User: What are the target and the starting design, and how do they sit together?

Target, a bacteriocin immunity protein from Aerococcus: MDLKQSFTESLEHLVESLEANHPEARTTRFVRESLAEVKEAEGVALTGQIQQFLEKAPIVKSSEKLDFSVEEKELWRKVLDHKQLGNNLWGLSL

Starting design: NLMEKFFKEIKKLLKEINTEEAKELLKAYEKYYELEKKYFDELKRLEKIPPSQWSDEERKLVEEFEKARRKVNEAIDKLDEKQDQN

Predicted starting complex, target first:
Amino acid sequence: MDLKQSFTESLEHLVESLEANHPEARTTRFVRESLAEVKEAEGVALTGQIQQFLEKAPIVKSSEKLDFSVEEKELWRKVLDHKQLGNNLWGLSL
Amino acid sequence: NLMEKFFKEIKKLLKEINTEEAKELLKAYEKYYELEKKYFDELKRLEKIPPSQWSDEERKLVEEFEKARRKVNEAIDKLDEKQDQN
């Protein structure tokens, strides 16, 4: 399975829901900007950006109070399930 | 510099949140960042060779780094789970 395609598709679904339900949230802007960056990234830079997103996204979300629907929680979890860091245990923040 | 910028952004957000979970995560991140900053070149090199070729000291470094990463990930999960408990 192509990591970039899988992550990007899950992130696109999440962005659509966030734009519809939380258009002015910090989380929405962060996820939207992150999607754009991931689409432009390849190779080592891509895996680093995905890992940084997975670490920072829960923190951004926690910095504001968002009432997620069941659908949004599912979309959120699907994105965060990509934290299979086994292929890059060190993180590309390195 | 990118690593420093990322950590500064994380630290700012965690201090703004200022919950018990955020303080725990910040402490875990500080340990993780310290190890990454000090051993970046060594960890990057070790990542590219088979673990069977690591010396005992290199294996211990990797284990310490992996433990620090696990603690960060666990603390992130706790932070995220707390928010979902409304």

Advisor: All structures and binding effects here come from computation rather than measurement. The design is a three-helix minibinder. Its Ile10, Leu13, Leu14, Ile17, Leu25 and Leu79 surround Ile59 on a target helix, while its Glu9, Glu16, Asp77, Asp80 and Asp84 form salt bridges with nearby target lysines and arginines. Binder helices 2 and 3 also meet a target loop around Trp90. Each replacement is made in the binder and judged against the parent, the best design so far.

User: What happens with Asp80 to Phe, in helix 3?

Advisor: The design ranks far worse. Asp80 forms salt bridges with target Lys61 and Arg77 and a hydrogen bond with target Trp76. Phenylalanine packs against target Pro58 and Trp76 but can make none of those bonds, and binder Asp84 also loses its salt bridge. This basic patch probably favors an acidic partner.

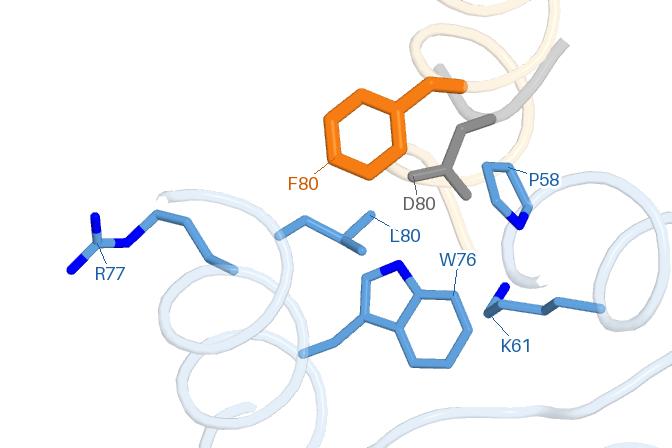
Asp80 to Phe near target Pro58, Lys61, Trp76 and Arg77, with the old side chain gray, the new one orange and target residues blue. These views use one predicted model apiece and draw its polar contacts as dashes; the text counts only contacts that most of the models share.

User: And Glu66 to Gln, in the same helix?

Advisor: The ranking hardly moves. Glu66 rests on target Trp90, whereas glutamine only grazes it, and binder Glu47 and Phe65 pick up target Leu92. The charge at position 66 seems dispensable.

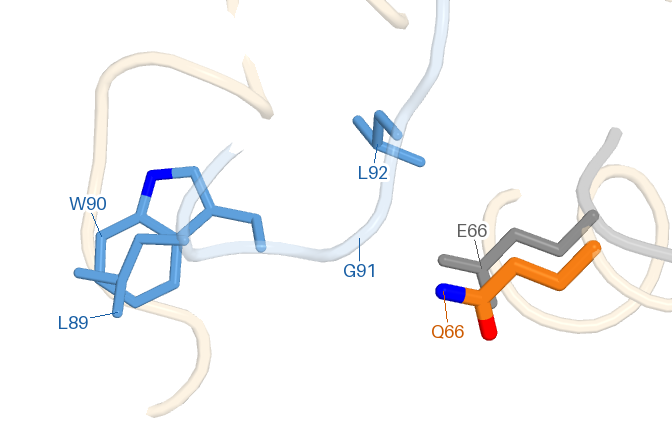
Glu66 to Gln beside target Leu89, Trp90, Gly91 and Leu92.

User: What about its neighbor, Phe65 to Asp?

Advisor: This ranks about level with the parent. The phenylalanine lies against target Trp90, while aspartate finds no lasting partner, and binder Trp54 and Val62 let go of Trp90 too. That packing apparently contributes little.

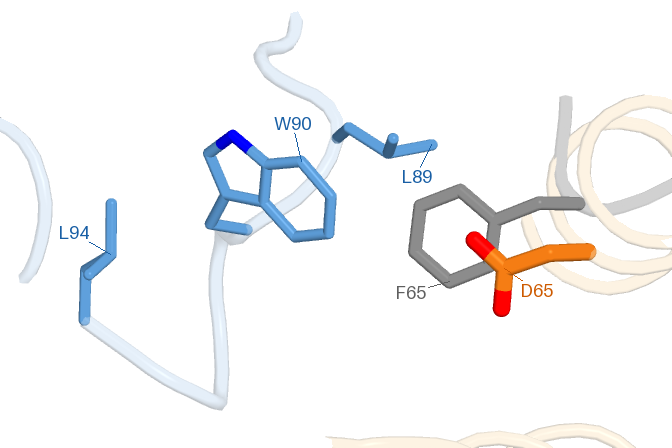
Phe65 to Asp near target Leu89, Trp90 and Leu94.

User: How does Leu14 to Lys, in helix 1, fare?

Advisor: It ranks far worse. Leu14 belongs to the hydrophobic cluster around target Ile59, and with lysine there the binder has no reliably predicted position. Putting a charge among those nonpolar side chains probably disrupts the cluster.

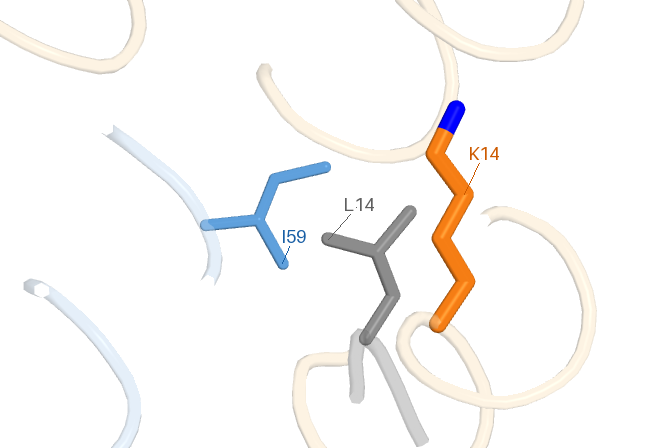
Leu14 to Lys beside target Ile59.

User: What if Met3 to Ser, Glu9 to Asp, Ile10 to Glu and Asp77 to Glu come together?

Advisor: Together they rank worse. Position 3 has no stable contact either way, and Glu77 keeps the salt bridge to target Lys83. The shorter Asp9 loses the bridge to target Lys56, while Glu10 still packs on target Lys56 and Ile59 but brings a charge to the cluster. Either change could be responsible.

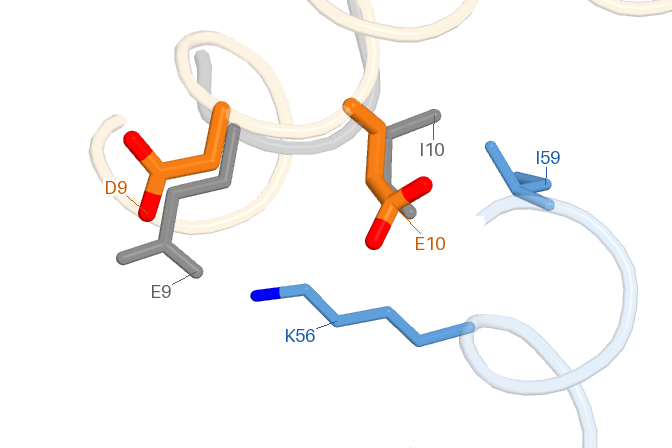
Ile10 to Glu and Glu9 to Asp beside target Lys56 and Ile59.

User: What does Glu47 to Gln do, in helix 2?

Advisor: It leaves the ranking essentially unchanged. The similarly sized glutamine keeps the packing on target Trp90 and adds Leu92, suggesting that this contact needs no charge.

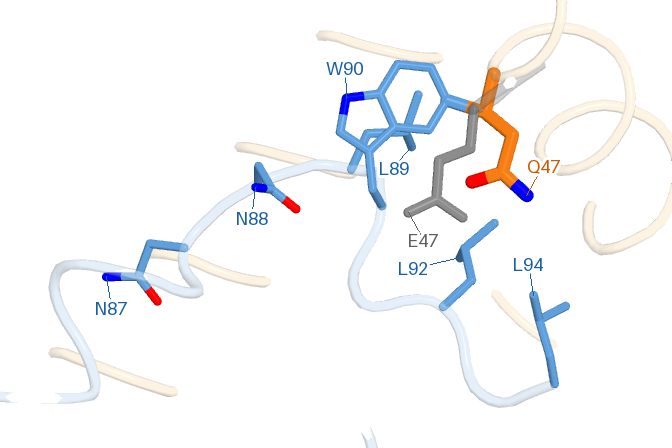
Glu47 to Gln near target Asn87, Leu89, Trp90 and Leu92.

User: How about Ile10 to Arg, Ile17 to Tyr, Leu79 to Glu and Asp80 to Gly?

Advisor: That design ranks far worse, and its placement is uncertain. Three side chains that surround target Ile59 become charged or bulkier, and glycine removes the acid facing target Lys61 and Arg77. Each is a plausible cost, but their effects cannot be separated.

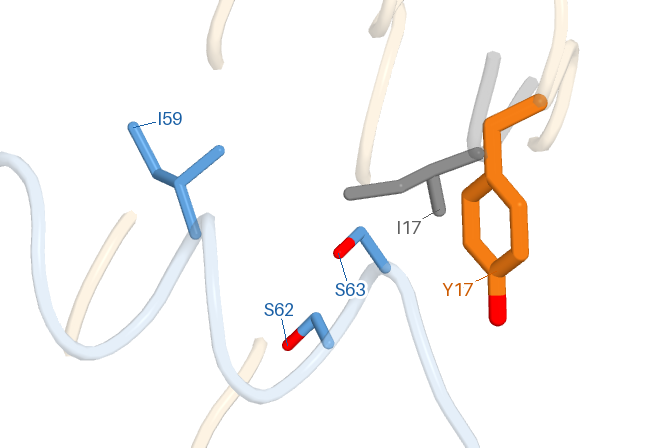
Ile17 to Tyr, overlaid on the parent's pose, near target Ile59, Ser62 and Ser63.

User: And Phe6 to Tyr, Glu9 to Asp, Leu79 to Lys and Gln83 to Val?

Advisor: These rank far worse, with no dependable predicted arrangement. In the parent, the four positions contact target Gln52, Lys56, Ile59 and Ser62, respectively. Lysine may put a charge by Ile59, and valine cannot make glutamine's side-chain hydrogen bonds, though no single replacement can be blamed.

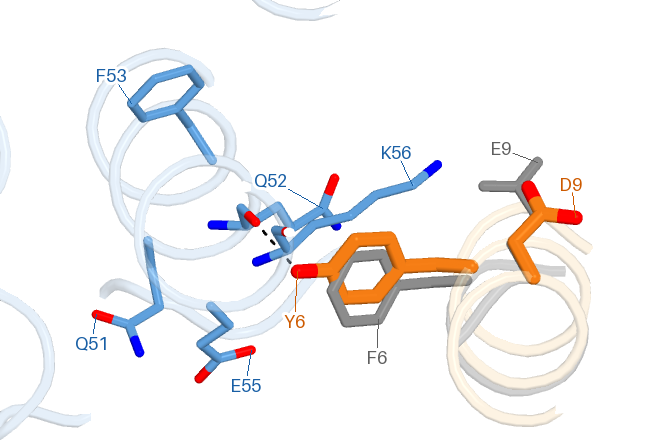
Phe6 to Tyr and Glu9 to Asp near target Gln52, Glu55 and Lys56.

User: What comes of Glu16 to Asp, Glu36 to Trp, Glu47 to Phe and Gln83 to His?

Advisor: The design ranks about the same. Asp16 loses the salt bridge to target Arg26. Trp36 gains packing on target Leu92, Phe47 shifts from target Trp90 to Leu89, and His83 retains a hydrogen bond to the backbone of target Lys61. The changes may be individually small or may cancel out.

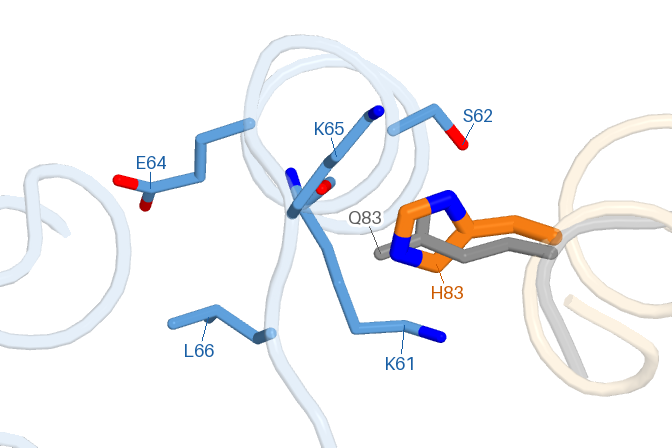
Gln83 to His near target Lys61, Ser62 and Glu64.

User: What about Glu9 to Leu, Leu13 to Ile, Glu16 to Asp and Glu36 to Met?

Advisor: This set ranks far worse, and the prediction settles on no trustworthy complex. Leucine cannot form the salt bridge to target Lys56, and isoleucine changes the shape presented to target Ile59. Asp16 is tolerated in the previous design and Glu36 scarcely meets the target, so positions 9 and 13 are the likelier causes.

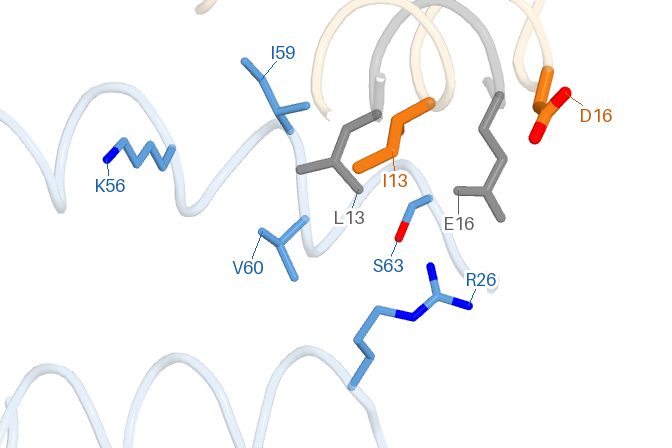
Leu13 to Ile and Glu16 to Asp near target Arg26, Lys56 and Ile59.

User: And Leu14 to Glu, Leu43 to Met, Arg69 to Ser and Gln83 to Asn?

Advisor: The combination ranks far worse and leaves the binder's position unclear. Serine and asparagine are shorter than the side chains that bond to the target backbone at Trp90 and Lys61, respectively, while Leu43 has little contact to lose. Glu14 echoes Lys14 by placing a charge beside target Ile59, a likely contributor that is not isolated here.

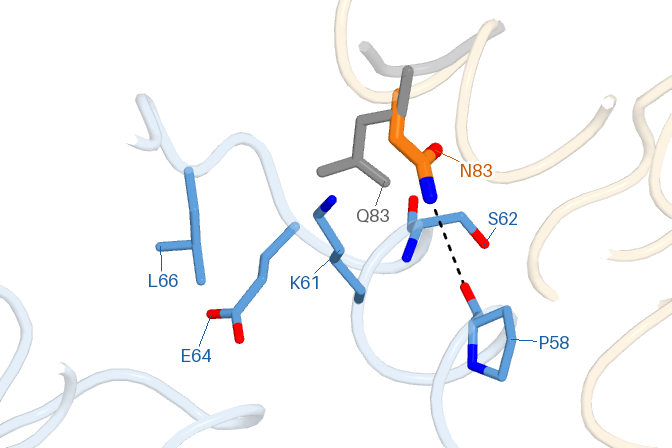
Gln83 to Asn near target Pro58, Lys61, Ser62 and Glu64.

User: What happens with Phe6 to His, in helix 1?

Advisor: It ranks better and becomes the parent. Phenylalanine packs on target Gln52 and Lys56. Histidine keeps the Gln52 contact and adds a hydrogen bond to target Glu55, so a compact polar ring seems to suit this polar surface. Binder Arg69 also gains a hydrogen bond to target Gln51, while several contacts with target Trp90 disappear.

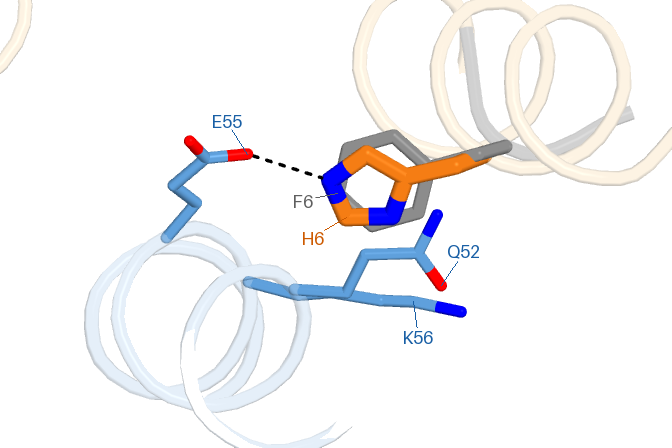
Phe6 to His beside target Gln52, Glu55 and Lys56.

User: With His6 in place, what do Leu2 to Phe, Leu13 to Phe, Ile17 to His and Glu47 to Tyr do?

Advisor: They rank far worse. Phe2 and Tyr47 broaden their contacts, around target Gln52 and Trp90 respectively. However, Phe13 loses target Lys56, His17 loses target Ile59 and Ser62, and binder Leu79 also leaves Ile59. The new rings may fit the central cluster poorly.

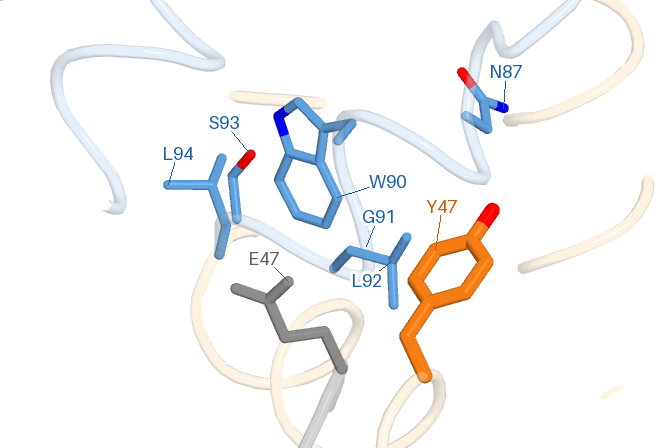
Glu47 to Tyr near target Asn87, Trp90, Gly91 and Leu92.

User: How does Tyr32 to Trp fare, in helix 2?

Advisor: The design ranks worse. Tyrosine only brushes target Glu55 in this parent, and tryptophan makes no lasting contact. Binder Arg69 loses its hydrogen bond to target Gln51, perhaps because the larger ring shifts its surroundings, but the contacts give no clear explanation.

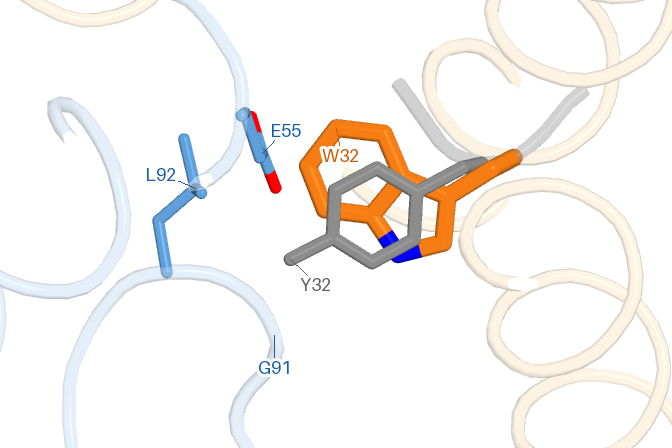
Tyr32 to Trp near target Glu55, Gly91 and Leu92.

User: And Lys44 to Asn, further along that helix?

Advisor: There is no real change in rank. Lysine has no regular partner, while asparagine touches target Leu92. The hydrogen bond to target Gln51 passes from binder Arg69 to Tyr32, with no evident net benefit.

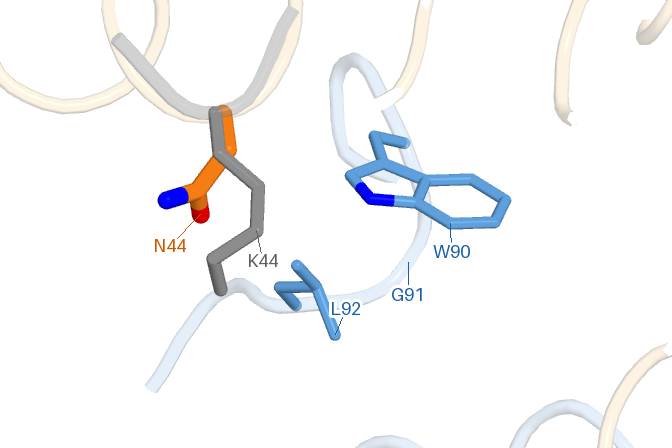
Lys44 to Asn near target Trp90, Gly91 and Leu92.

User: What about Lys48 to Gln?

Advisor: It ranks on a par with the parent. Neither side chain consistently reaches the target, which probably explains why removing this helix 2 charge matters so little.

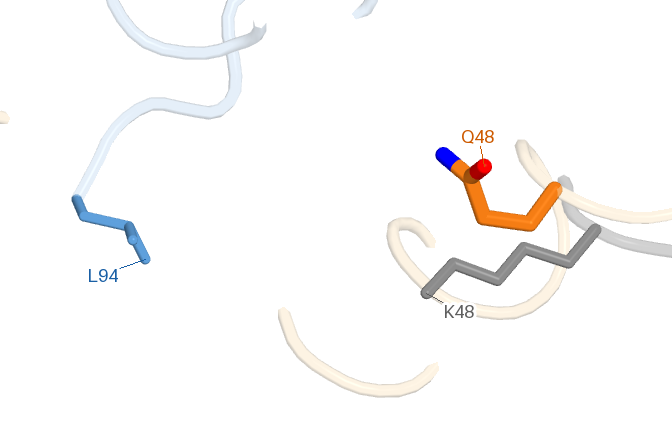
Lys48 to Gln with target Leu94.

User: What of Met3 to Tyr, Tyr29 to Lys, Leu43 to Ser and Arg69 to Val?

Advisor: That combination ranks worse. Position 3 stays marginal, and Ser43 swaps target Leu92 for Trp90. Lys29 trades tyrosine's packing and hydrogen bond with target Glu55 for a salt bridge, while Val69 loses the bond to target Gln51 and most contact with Trp90. The new charge pair apparently does not offset the losses.

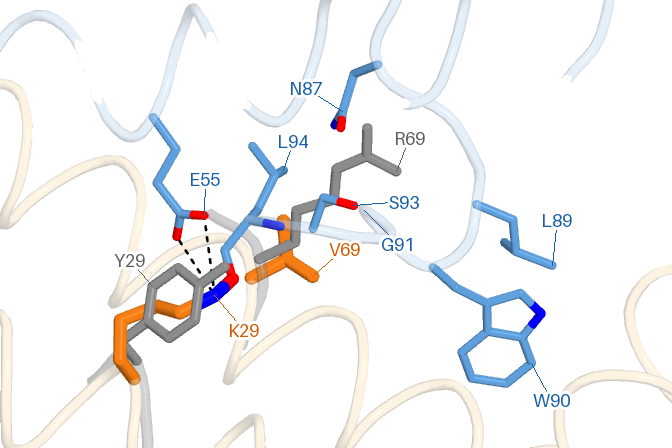
Arg69 to Val and Tyr29 to Lys near target Glu55, Asn87 and Trp90.

User: What does Gln83 to His do alone, in helix 3?

Advisor: The ranking stays about the same. Histidine keeps glutamine's packing on target Lys61 and its hydrogen bond to the Glu64 backbone, and adds a bond to the Lys61 backbone and packing on Ser62. Both can donate hydrogen bonds, so they seem to fill the same role.

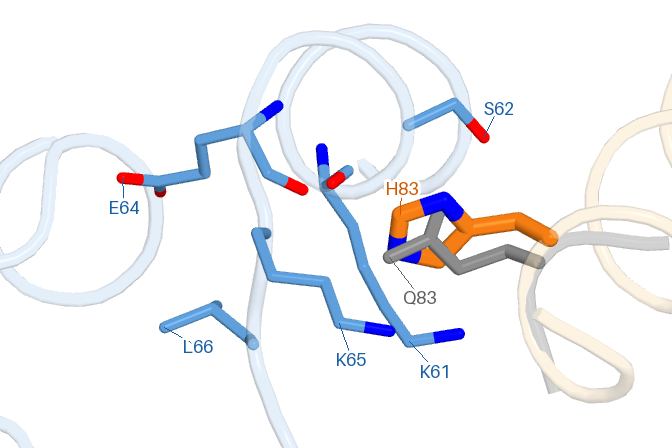
Gln83 to His beside target Lys61, Ser62 and Glu64.

User: And Glu47 to Ile, Glu66 to Leu, Asp80 to Glu and Gln83 to His together?

Advisor: This design ranks better and is carried forward. Ile47 extends the packing on target Leu92 to Leu89 and Trp90, giving those hydrophobic residues a nonpolar partner. Leu66 rests on target Asn87 and Asn88, where glutamate has almost no contact. Glu80 preserves the salt bridge to target Lys61 and the hydrogen bond to target Trp76. His83 makes the same contacts as when introduced alone without effect, so the gain probably involves the other three, in unknown shares.

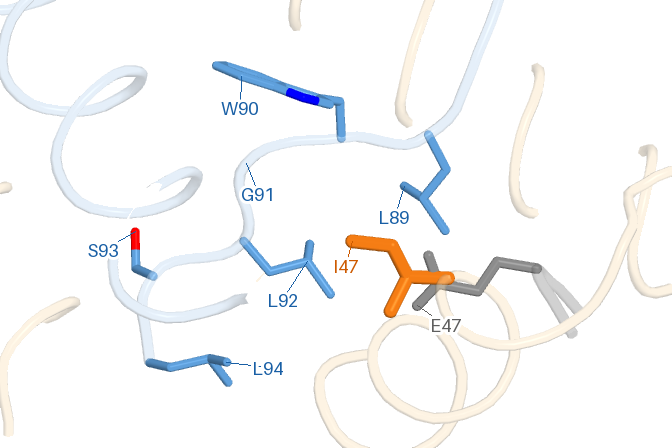
Glu47 to Ile beside target Leu89, Trp90 and Leu92.

User: Which design is best overall?

Advisor: The one carrying His6, Ile47, Leu66, Glu80 and His83. It ranks far better than the start, and its interface is predicted with confidence, though whether it really binds is unknown.

Final design: NLMEKHFKEIKKLLKEINTEEAKELLKAYEKYYELEKKYFDELKRLIKIPPSQWSDEERKLVEEFLKARRKVNEAIDKLEEKHDQN

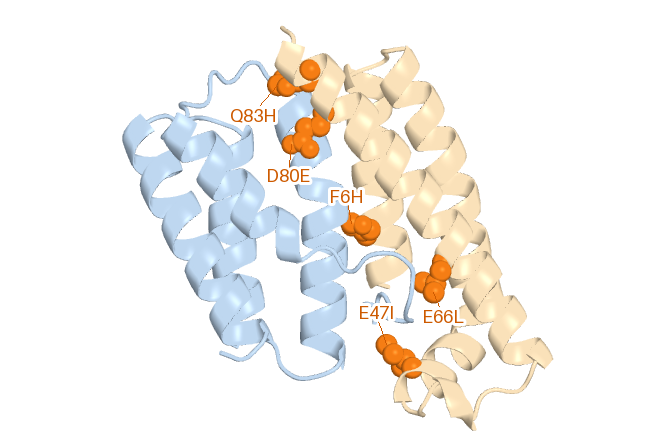
The whole final complex, with the target pale blue, the binder pale orange and side chains that differ from the start as orange spheres.

User: So what does this target want from a binder?

Advisor: The predictions favor aliphatic side chains at binder positions 10, 13, 14, 17 and 79, covering target Ile59 and its neighbors. Around that center they favor an acid at position 80, facing target Lys61 and Trp76, and histidine at position 6, bonding to target Glu55. Binder Glu9, Tyr29, Tyr32 and Arg69 look worth keeping, although only Tyr32 is replaced on its own. Position 83 accepts glutamine or histidine.

The target loop around Trp90 appears more forgiving, since single replacements at binder positions 44, 47, 48, 65 and 66 change little. Nonpolar Ile47 and Leu66 are favored there as part of a combination.

The predictions argue most clearly against a charge at position 14 and against trading the acid at position 80 for phenylalanine. They also disfavor tryptophan at position 32 and, on evidence from combined replacements only, charges or bulky rings at the other aliphatic positions around target Ile59.